The starting design was a 92-residue helical minibinder directed against the ribonuclease VapC from Thermococcus.

Target sequence: MFLDSNVFIEYLKGNPNASALLSRLADGEFRLFTNETVYNEVLFTYLRSNIGGYWTLKRSRDEVKRIARIFVHQVLPMLSSTNFLDTNHEIVLLSIKFTVEYGLLPSDALILATAKYYGLDGVVSLDSDLLTVAPREGLLAISKVEDLEV

Starting binder sequence: RDLTPEEIRRLIDDALEAGDAEDDDFGGYGGTYEETLLAAASDDPAYVYAQFRRLLRAVDRVEREVASDSPRTKLHLKFARRFARKAIARAQ

Backbone model:
């Protein structure tokens, strides 16, 4: 199962559904996957939430360093507990094809392409666009604990 | 009652320090939870192995000493253990 960045982000915000979902995935025998885009999106969102927008971040290097240290011990273990998948050119081209075909925004399209390329069972996300499209590509779409029950 | 993320960090930092005090200074490795996690970026397998062995011992200590009704702590420790095991496997 590939985990979308918004699952981690909503968990960090205290969303009880995201917390239940991650706990259930962690307790089960699920193989969980992420890639570099998930790390970058979670980190950037963490920085924005704790400091400010792009121009504020560029002027606030000492605050970026401070918040990044907190990210390392609060968030990184959760991300690095997953299996990391490398992105390659074929995945990128496939993701662009999915943006053309389905109108998925680049992050969602890359998740779909990564899951498809590596032959994963499905995606875990809170994004309705990705959840709607994933089944059309033969992938499970998981957004809540009930979706994991057979 | 559940612990905050900062309380969890402090428990792990304290457990790392306690473990270091009990160890006869093997390799001279030490550091905070943050510094230990960042050891995964090192290209020195012996350093990675030593640091994540330290982390596994600290995680085990926190798990023994923390009240079992802290769901956030339990989940965090599960993630930290998985990360440490992956880092050790990569280092071997």
């Amino acid at each position: 199962m590939f985990l979308d960045s918004n699952v981690f982000i909503e968990y960090l915000k205290g969303n009880p559904n995201a917390s239940a979902l991650l706990s259930r995935l962690a307790d089960g025998e699920f193989r969980l996957f992420t890639n570099e885009t998930v790390y970058n999106e979670v980190l950037f969102t963490y920085l924005r939430s704790n400091i400010g927008g792009y121009w504020t971040l560029k002027r606030s290097r000492d605050e970026v360093k401070r918040i990044a240290r907190i990210f390392v011990h609060q968030v990184l273990p959760m991300l690095s507990s997953t299996n990391f998948l490398d992105t390659n050119h074929e995945i990128v081209l496939l993701s662009i094809k999915f943006t053309v075909e389905y109108g998925l925004l680049p992050s969602d399209a890359l998740i779909l392409a990564t899951a498809k390329y590596y032959g994963l069972d499905g995606v875990v996300s809170l994004d309705s666009d990705l959840l709607t499209v994933a089944p059309r590509e033969g992938l499970l779409a998981i957004s809540k604990v009930e979706d994991l029950e057979v | 009652r559940d612990l905050t993320p900062e309380e969890i960090r402090r428990l792990i930092d304290d457990a790392l320090e306690a473990g270091d005090a009990e160890d006869d200074d093997f390799g001279g490795y030490g550091g905070t939870y943050e510094e230990t996690l960042l050891a995964a970026a090192s290209d020195d397998p012996a350093y990675v192995y030593a640091q994540f062995r330290r982390l596994l011992r600290a995680v085990d200590r926190v798990e023994r000493e923390v009240a079992s009704d802290s769901p956030r702590t339990k989940l965090h420790l599960k993630f930290a253990r998985r990360f440490a095991r992956k880092a050790i496997a990569r280092a071997q």

All structures, and all judgments of whether a change strengthened, weakened or preserved binding, were computed rather than measured.

The binder lay across a mostly helical surface of the target. From binder helix 1, P5 touched target Q74 and R9 touched target H73. From helix 2, Y33, L37 and L38 together covered target V72, H73 and P77, while E34 formed a salt bridge with target R69. Helix 4 presented L75, H76, K78, F79, R82, F83 and K86 to a surface that included target Y11, S23, A26, D27 and much of the stretch from Q74 to N83. Each variant was made from the best design up to that point, called the parent, and compared with it.

## Variant 1: L37->T/K86->R

In the starting design, L37 in helix 2 lay against target V72, H73 and P77, and K86 in helix 4 touched target S81 and hydrogen-bonded to target N83. In the prediction, L37->T/K86->R appeared detrimental to binding, and it was dropped.

T37 exchanged target H73 for L76, while R86 kept the lysine's partners and added a hydrogen bond to the backbone of target T82. Binder F79 lost target P77, among other shifts. Poorer nonpolar packing around the smaller threonine may have outweighed the added bond, although neither change was tested alone.

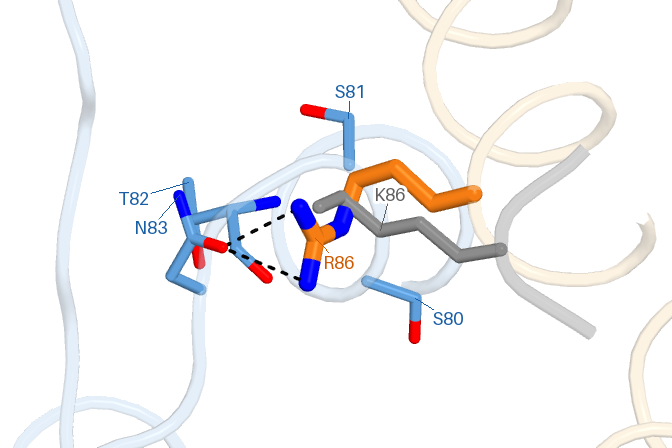
K86->R beside target S80, S81, T82 and N83, with the old side chain in gray, the new one in orange and target residues in blue. The close-ups each come from a single predicted structure, whose polar contacts are dashed; the text goes by what most predictions agree on, which may be fewer bonds.

## Variant 2: E34->M

Binder E34, in helix 2, paired with the charge of target R69 and also touched target V72. The E34->M variant was predicted to bind far less avidly than the parent.

M34 reached both residues but could not form the salt bridge, and binder F83 lost contact with target L76. A long, flexible, nonpolar side chain may have offered nothing to offset the missing charge pair.

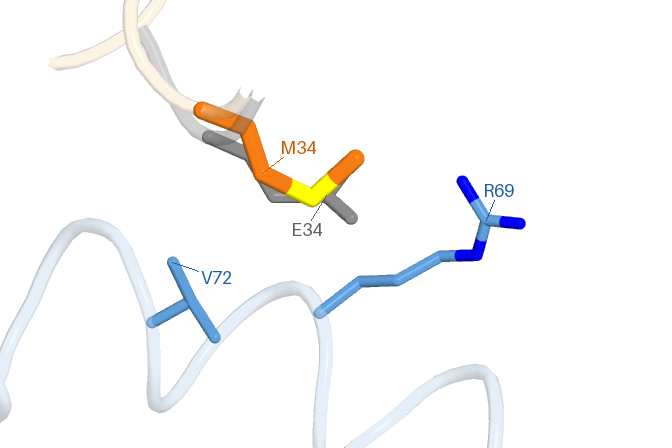
E34->M with target R69 and V72.

## Variant 3: E34->T/F83->S

This variant replaced binder E34, the partner of target R69 and V72, together with F83 in helix 4, which rested on target L76 and S80. Predicted binding after E34->T/F83->S was improved, and the variant became the parent.

T34 touched target R69 and V72 without a salt bridge, and S83 kept only target S80. Elsewhere, binder R72 settled against target Y11 and hydrogen-bonded to its backbone and to target S19. The smaller side chains may have let the binder sit differently, but the gain could not be assigned to either one.

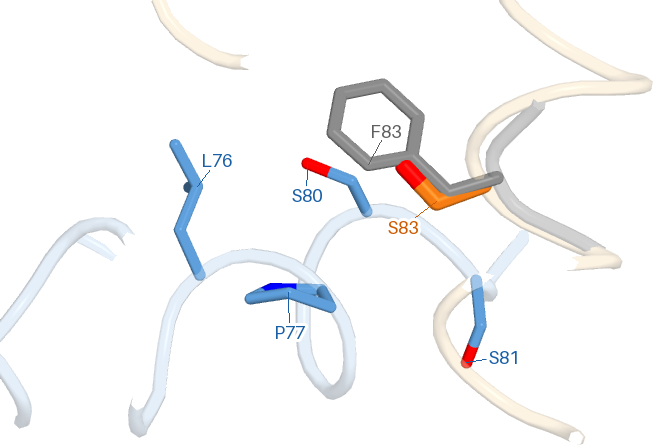
F83->S with target L76, P77, S80 and S81.

## Variant 4: P5->W/F79->P

Next came P5->W/F79->P. Binder P5 in helix 1 had touched target Q74, and F79 in helix 4 had lain against target P77, M78 and S81. The pair was predicted to hurt binding severely.

The binder could not be placed reliably on the target. Proline at 79 would remove the aromatic ring and interrupt the backbone hydrogen bonding of the helix, a plausible cause, although the bulky tryptophan may have contributed.

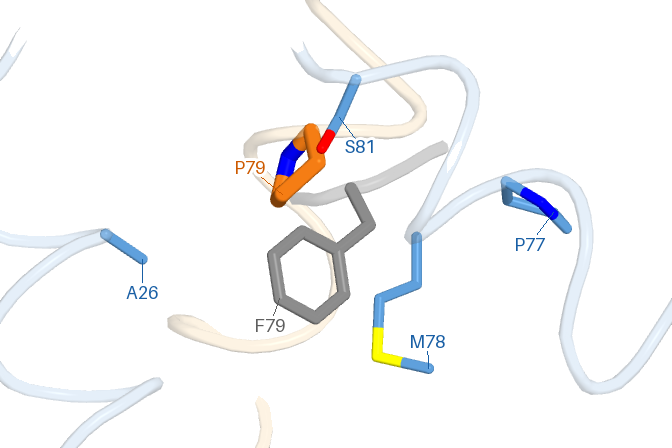
F79->P, with the variant overlaid on the parent's pose, near target A26, P77, M78 and S81.

## Variant 5: H76->F

Binder H76, in helix 4, only grazed target H73, Q74 and P77. In the model, H76->F appeared strongly detrimental to binding.

F76 rested against target Q74, and binder F79 lost target S81. These modest shifts did not explain so large an effect, though the site may be too tight or too polar for a phenyl ring.

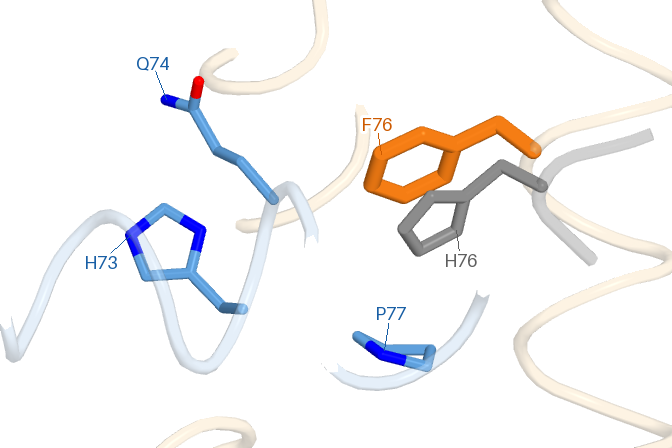
H76->F with target H73, Q74 and P77.

## Variant 6: E35->Q

Binder E35, in helix 2, made only marginal contact with target R69. The E35->Q variant was expected to bind much less avidly than the parent.

Q35 had no consistent contact with the target. Binder T34 lost target R69 and binder R72 lost its bond to target S19, although binder K86 gained packing against target N83. Because glutamine is close to glutamate in size but neutral, the result suggested that attraction to target R69 mattered even without close contact.

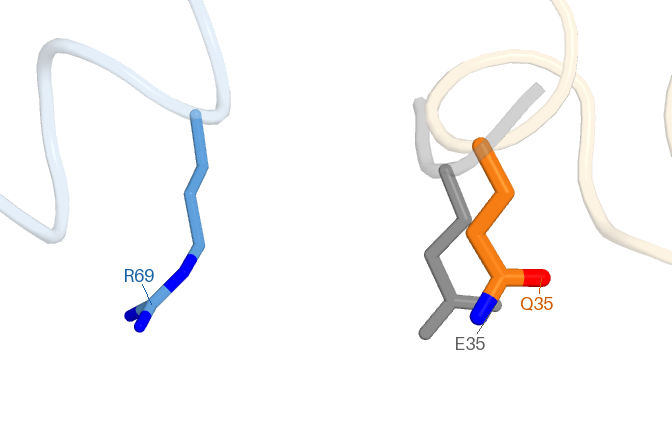
E35->Q with target R69.

## Variant 7: R72->F

Binder R72, in helix 4, lay against target Y11 and hydrogen-bonded to its backbone and to target S19. Computed binding after R72->F was reduced.

F72 still touched target Y11 but could make neither hydrogen bond, and binder T34 lost target R69. Aromatic contact alone apparently did not replace the arginine's polar interactions in this parent.

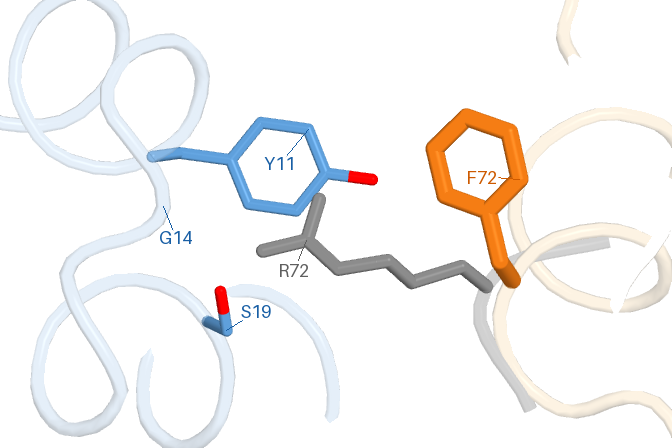
R72->F with target Y11, G14 and S19.

## Variant 8: P5->T/L75->V

The next pair was P5->T/L75->V. Binder P5 had contacted target Q74, and L75 in helix 4 had contacted target Y11 and S23. Together the changes were predicted to hurt binding.

T5 retained target Q74, but V75 scarcely reached the leucine's partners. Binder R72 lost target Y11 and S19, while binder F79 picked up target A26. Valine may be too short here, and its branching suits helices less well, but its effect was not isolated.

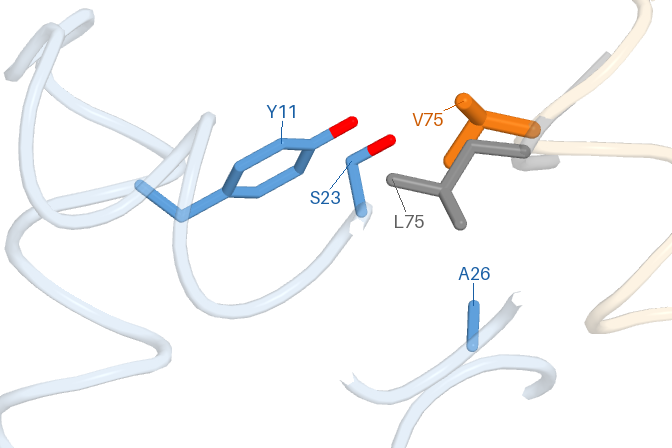
L75->V with target Y11, S23 and A26.

## Variant 9: E35->V/F79->I

Binder E35 sat just within reach of target R69, and binder F79 covered target P77, M78 and S81. By computation, E35->V/F79->I appeared highly detrimental to binding.

No dependable bound arrangement emerged. Removing the charge at 35 had already been costly in variant 6, and isoleucine may also have been a poor substitute for the broad, flat ring at 79.

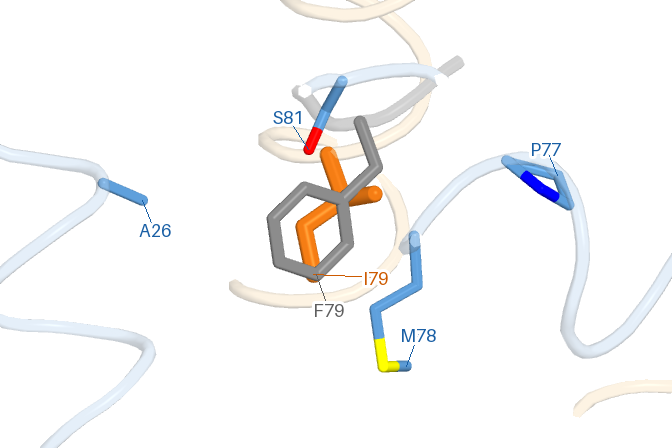
F79->I with target A26, P77, M78 and S81.

## Variant 10: P5->Y

Binder P5, near the start of helix 1, touched only target Q74. The P5->Y variant was predicted to bind more avidly than the parent and replaced it, carrying E34->T/F83->S forward as well.

Y5 kept target Q74 and hydrogen-bonded to target Y11. Binder H76 closed onto target P77 and binder F79 onto target A26, whereas binder R72 gave up target Y11 and S19. Tyrosine's length and terminal hydroxyl probably let it span two target helices, which, with the added packing, may have more than repaid that loss.

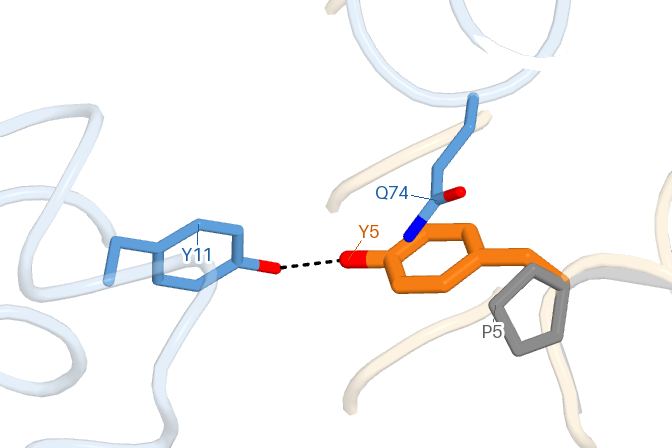
P5->Y with target Y11 and Q74.

## Variant 11: R9->F/L75->W

In the new parent, R9 in helix 1 leaned on target H73, and L75 on target Y11 and S23. Modelled binding after R9->F/L75->W was sharply reduced.

The complex was too uncertain for contacts to be assigned. Tryptophan may have overfilled the space that held leucine, but replacing the charged, flexible arginine could also have been responsible.

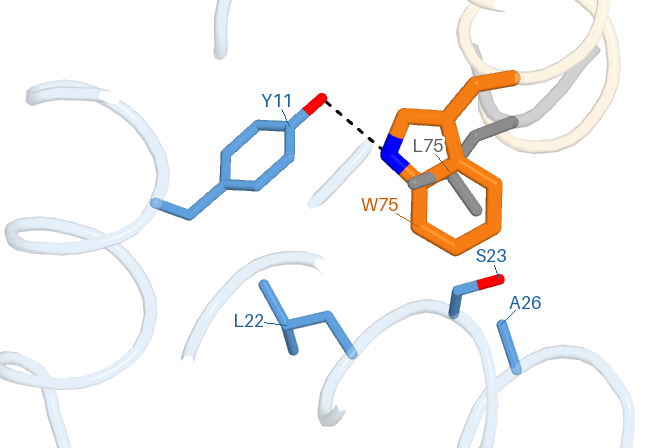
L75->W with target Y11, L22, S23 and A26.

## Variant 12: E6->D/L37->I

Two conservative changes followed, E6->D/L37->I. Binder E6 in helix 1 had hydrogen-bonded to target H73, and binder L37 had covered target V72, H73 and P77. The combination was predicted to weaken binding.

The shorter D6 hardly reached target H73. I37 kept the leucine's partners and added target L76, while binder S83 gained target P77 and binder T34 lost target R69. The extra packing may not have made up for the missing hydrogen bond, though either change could have carried the cost.

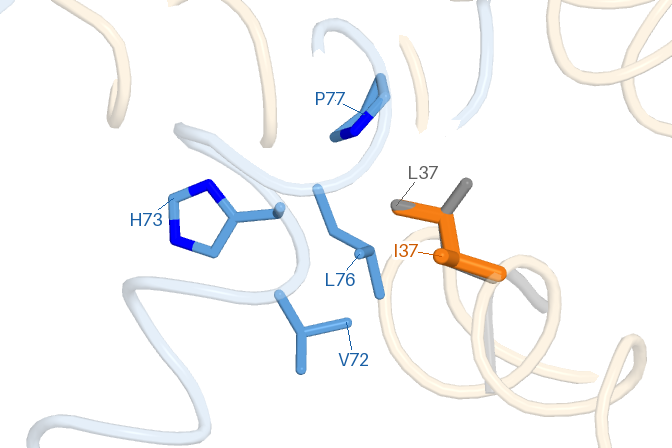
L37->I with target V72, H73, L76 and P77.

## Variant 13: Y5->I/E35->Q

Binder Y5 linked target Y11 and Q74, and binder E35 lay at the fringe of target R69. In the prediction, Y5->I/E35->Q appeared markedly detrimental to binding.

I5 kept target Q74 but not the bond to target Y11, and Q35 found no stable partner. Binder H76 lost target P77, and binder R82 lost target A26. Both changes probably contributed, since one removed the tyrosine hydroxyl and the other had been unfavorable alone.

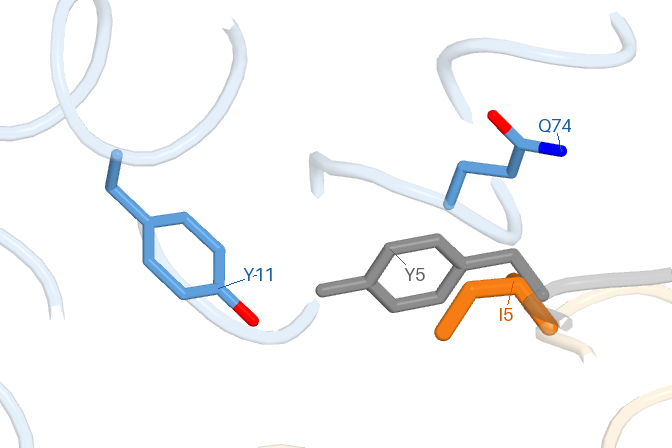
Y5->I with target Y11 and Q74.

## Variant 14: F79->L/R82->D

Binder F79 contacted target A26, P77, M78 and S81. One helical turn away, binder R82 touched target A26 and S81 and hydrogen-bonded to the A26 backbone. The F79->L/R82->D variant was expected to bind far less avidly than the parent.

No trustworthy placement was obtained. Aspartate cannot donate the arginine's hydrogen bond and might be repelled by target D27, while leucine offers less surface than phenylalanine. Their separate effects remained unknown.

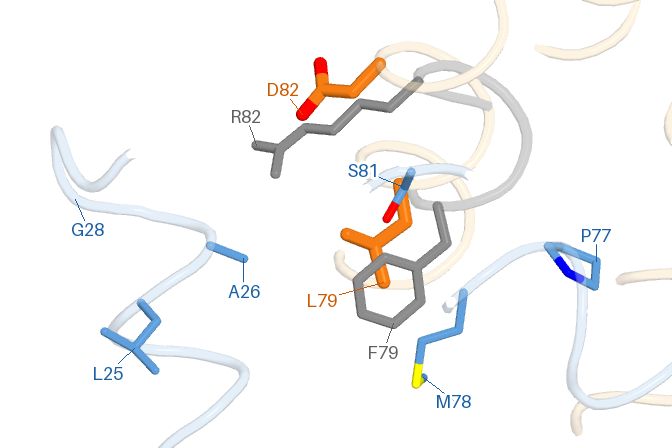
F79->L/R82->D with target L25, A26, G28, P77, M78 and S81.

## Variant 15: E35->D

This change shortened binder E35, which only brushed target R69, by one methylene group. Predicted binding after E35->D was essentially unchanged, and the parent was retained.

D35 formed a salt bridge with target R69, with no evident net benefit. Taken with the glutamine and valine variants, this suggested that negative charge mattered more here than side-chain length or direct contact.

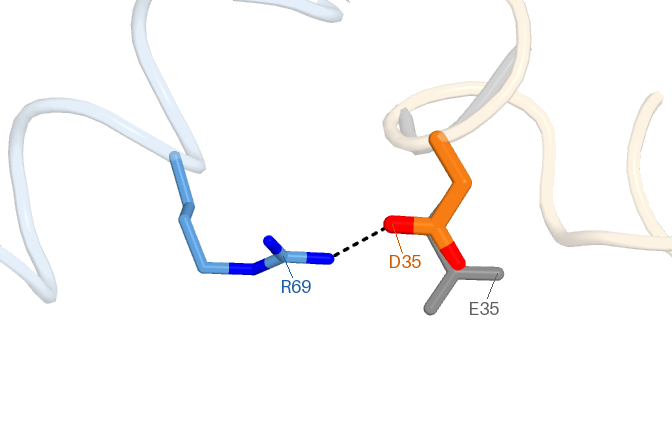
E35->D with target R69.

## Variant 16: T34->D/L38->V

The changes T34->D/L38->V both fell in binder helix 2, where T34 had touched target R69 and V72, and L38 had touched target V72. They were predicted to hurt binding greatly.

D34 did not pair with target R69 as the original glutamate had, and instead hydrogen-bonded to target H73. Both new residues touched target V72, but binder L37 lost target H73 and binder R82 lost target A26. The pair may have shifted the binder enough to loosen helix 4.

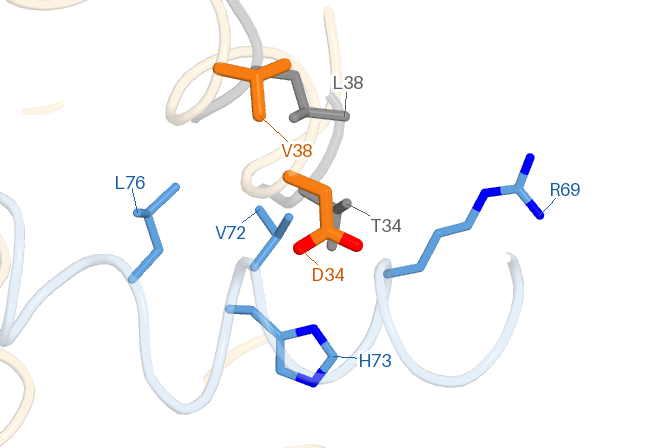
T34->D/L38->V with target R69, V72, H73 and L76.

## Variant 17: F79->E/S83->G

In binder helix 4, F79 occupied the patch formed by target A26, P77, M78 and S81, and S83 touched target S80. In the model, F79->E/S83->G appeared severely detrimental to binding.

The binder's position could not be established. A carboxylate would be costly to bury on this largely nonpolar patch, and glycine may also have destabilized the helix.

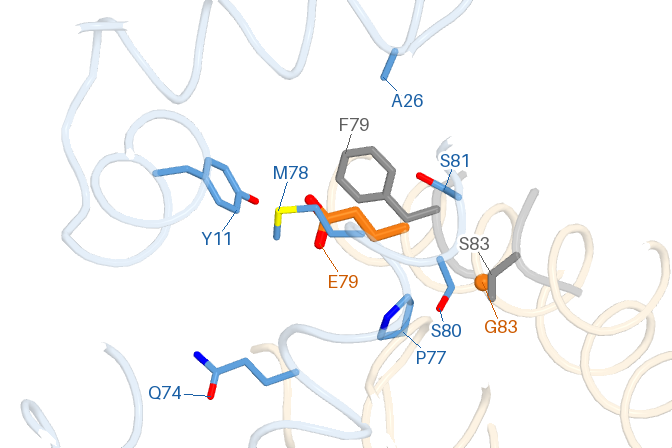
F79->E/S83->G, with the variant overlaid on the parent's pose, near target Y11, A26, Q74, P77, M78, S80 and S81.

## Variant 18: S83->G

Here binder S83, which rested against target S80, was changed alone. The S83->G variant was predicted to bind less avidly than the parent and was not kept.

G83 made only glancing contact with target S80 and S81. The likely costs were the loss of a small packing surface and a more flexible helix.

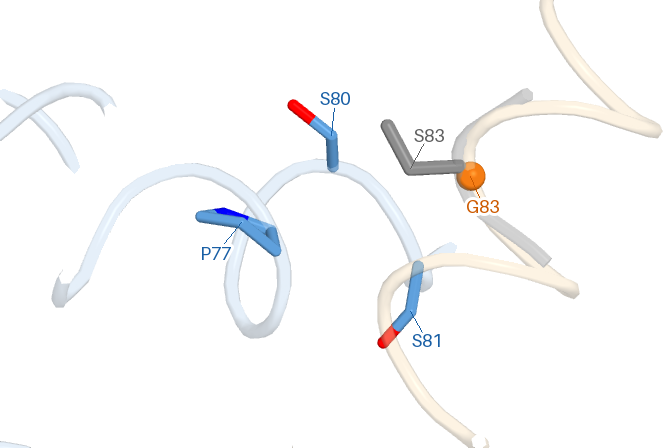
S83->G with target P77, S80 and S81.

## The resulting design

The best design overall was variant 10, which carried P5->Y/E34->T/F83->S. It was predicted to bind far better than the starting design, and its interface was modelled with confidence.

Final binder sequence: RDLTYEEIRRLIDDALEAGDAEDDDFGGYGGTYTETLLAAASDDPAYVYAQFRRLLRAVDRVEREVASDSPRTKLHLKFARRSARKAIARAQ

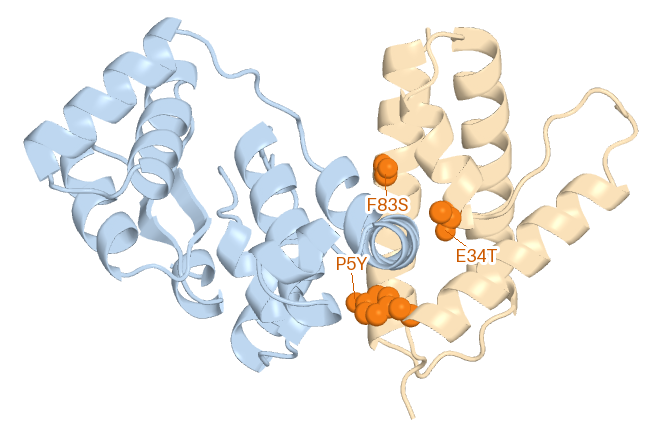
The whole final complex, with the target in pale blue, the binder in pale orange and the side chains that differ from the start as orange spheres.

## What the target favored

The predictions favored a nonpolar center, with binder F79 on target A26, P77, M78 and S81, binder L37 and L38 around target V72, and binder L75 against target Y11 and S23. Every replacement of these residues fared worse, those of F79 by a wide margin, although each came with a second change.

Around that center, the predictions favored polar side chains on the binder: tyrosine at 5 to reach target Y11 and Q74, either acidic residue at 35 near target R69, histidine at 76, and arginine at 72, although its contacts were absent from the final model. Threonine at 34 and serine at 83 were favored as a pair. Binder E6, R9 and Y33 met target H73, while binder K78, R82 and K86 made polar contacts with target D27, the A26 backbone and N83, respectively. None of these six was tested alone.

The single changes that the predictions disfavored were neutral glutamine at 35, methionine at 34, phenylalanine at 72 or 76, and glycine at 83. With less certainty, they also argued against proline, charge or a smaller aliphatic side chain at 79, aspartate at 34 or 82, and either shrinking or enlarging the leucine at 75.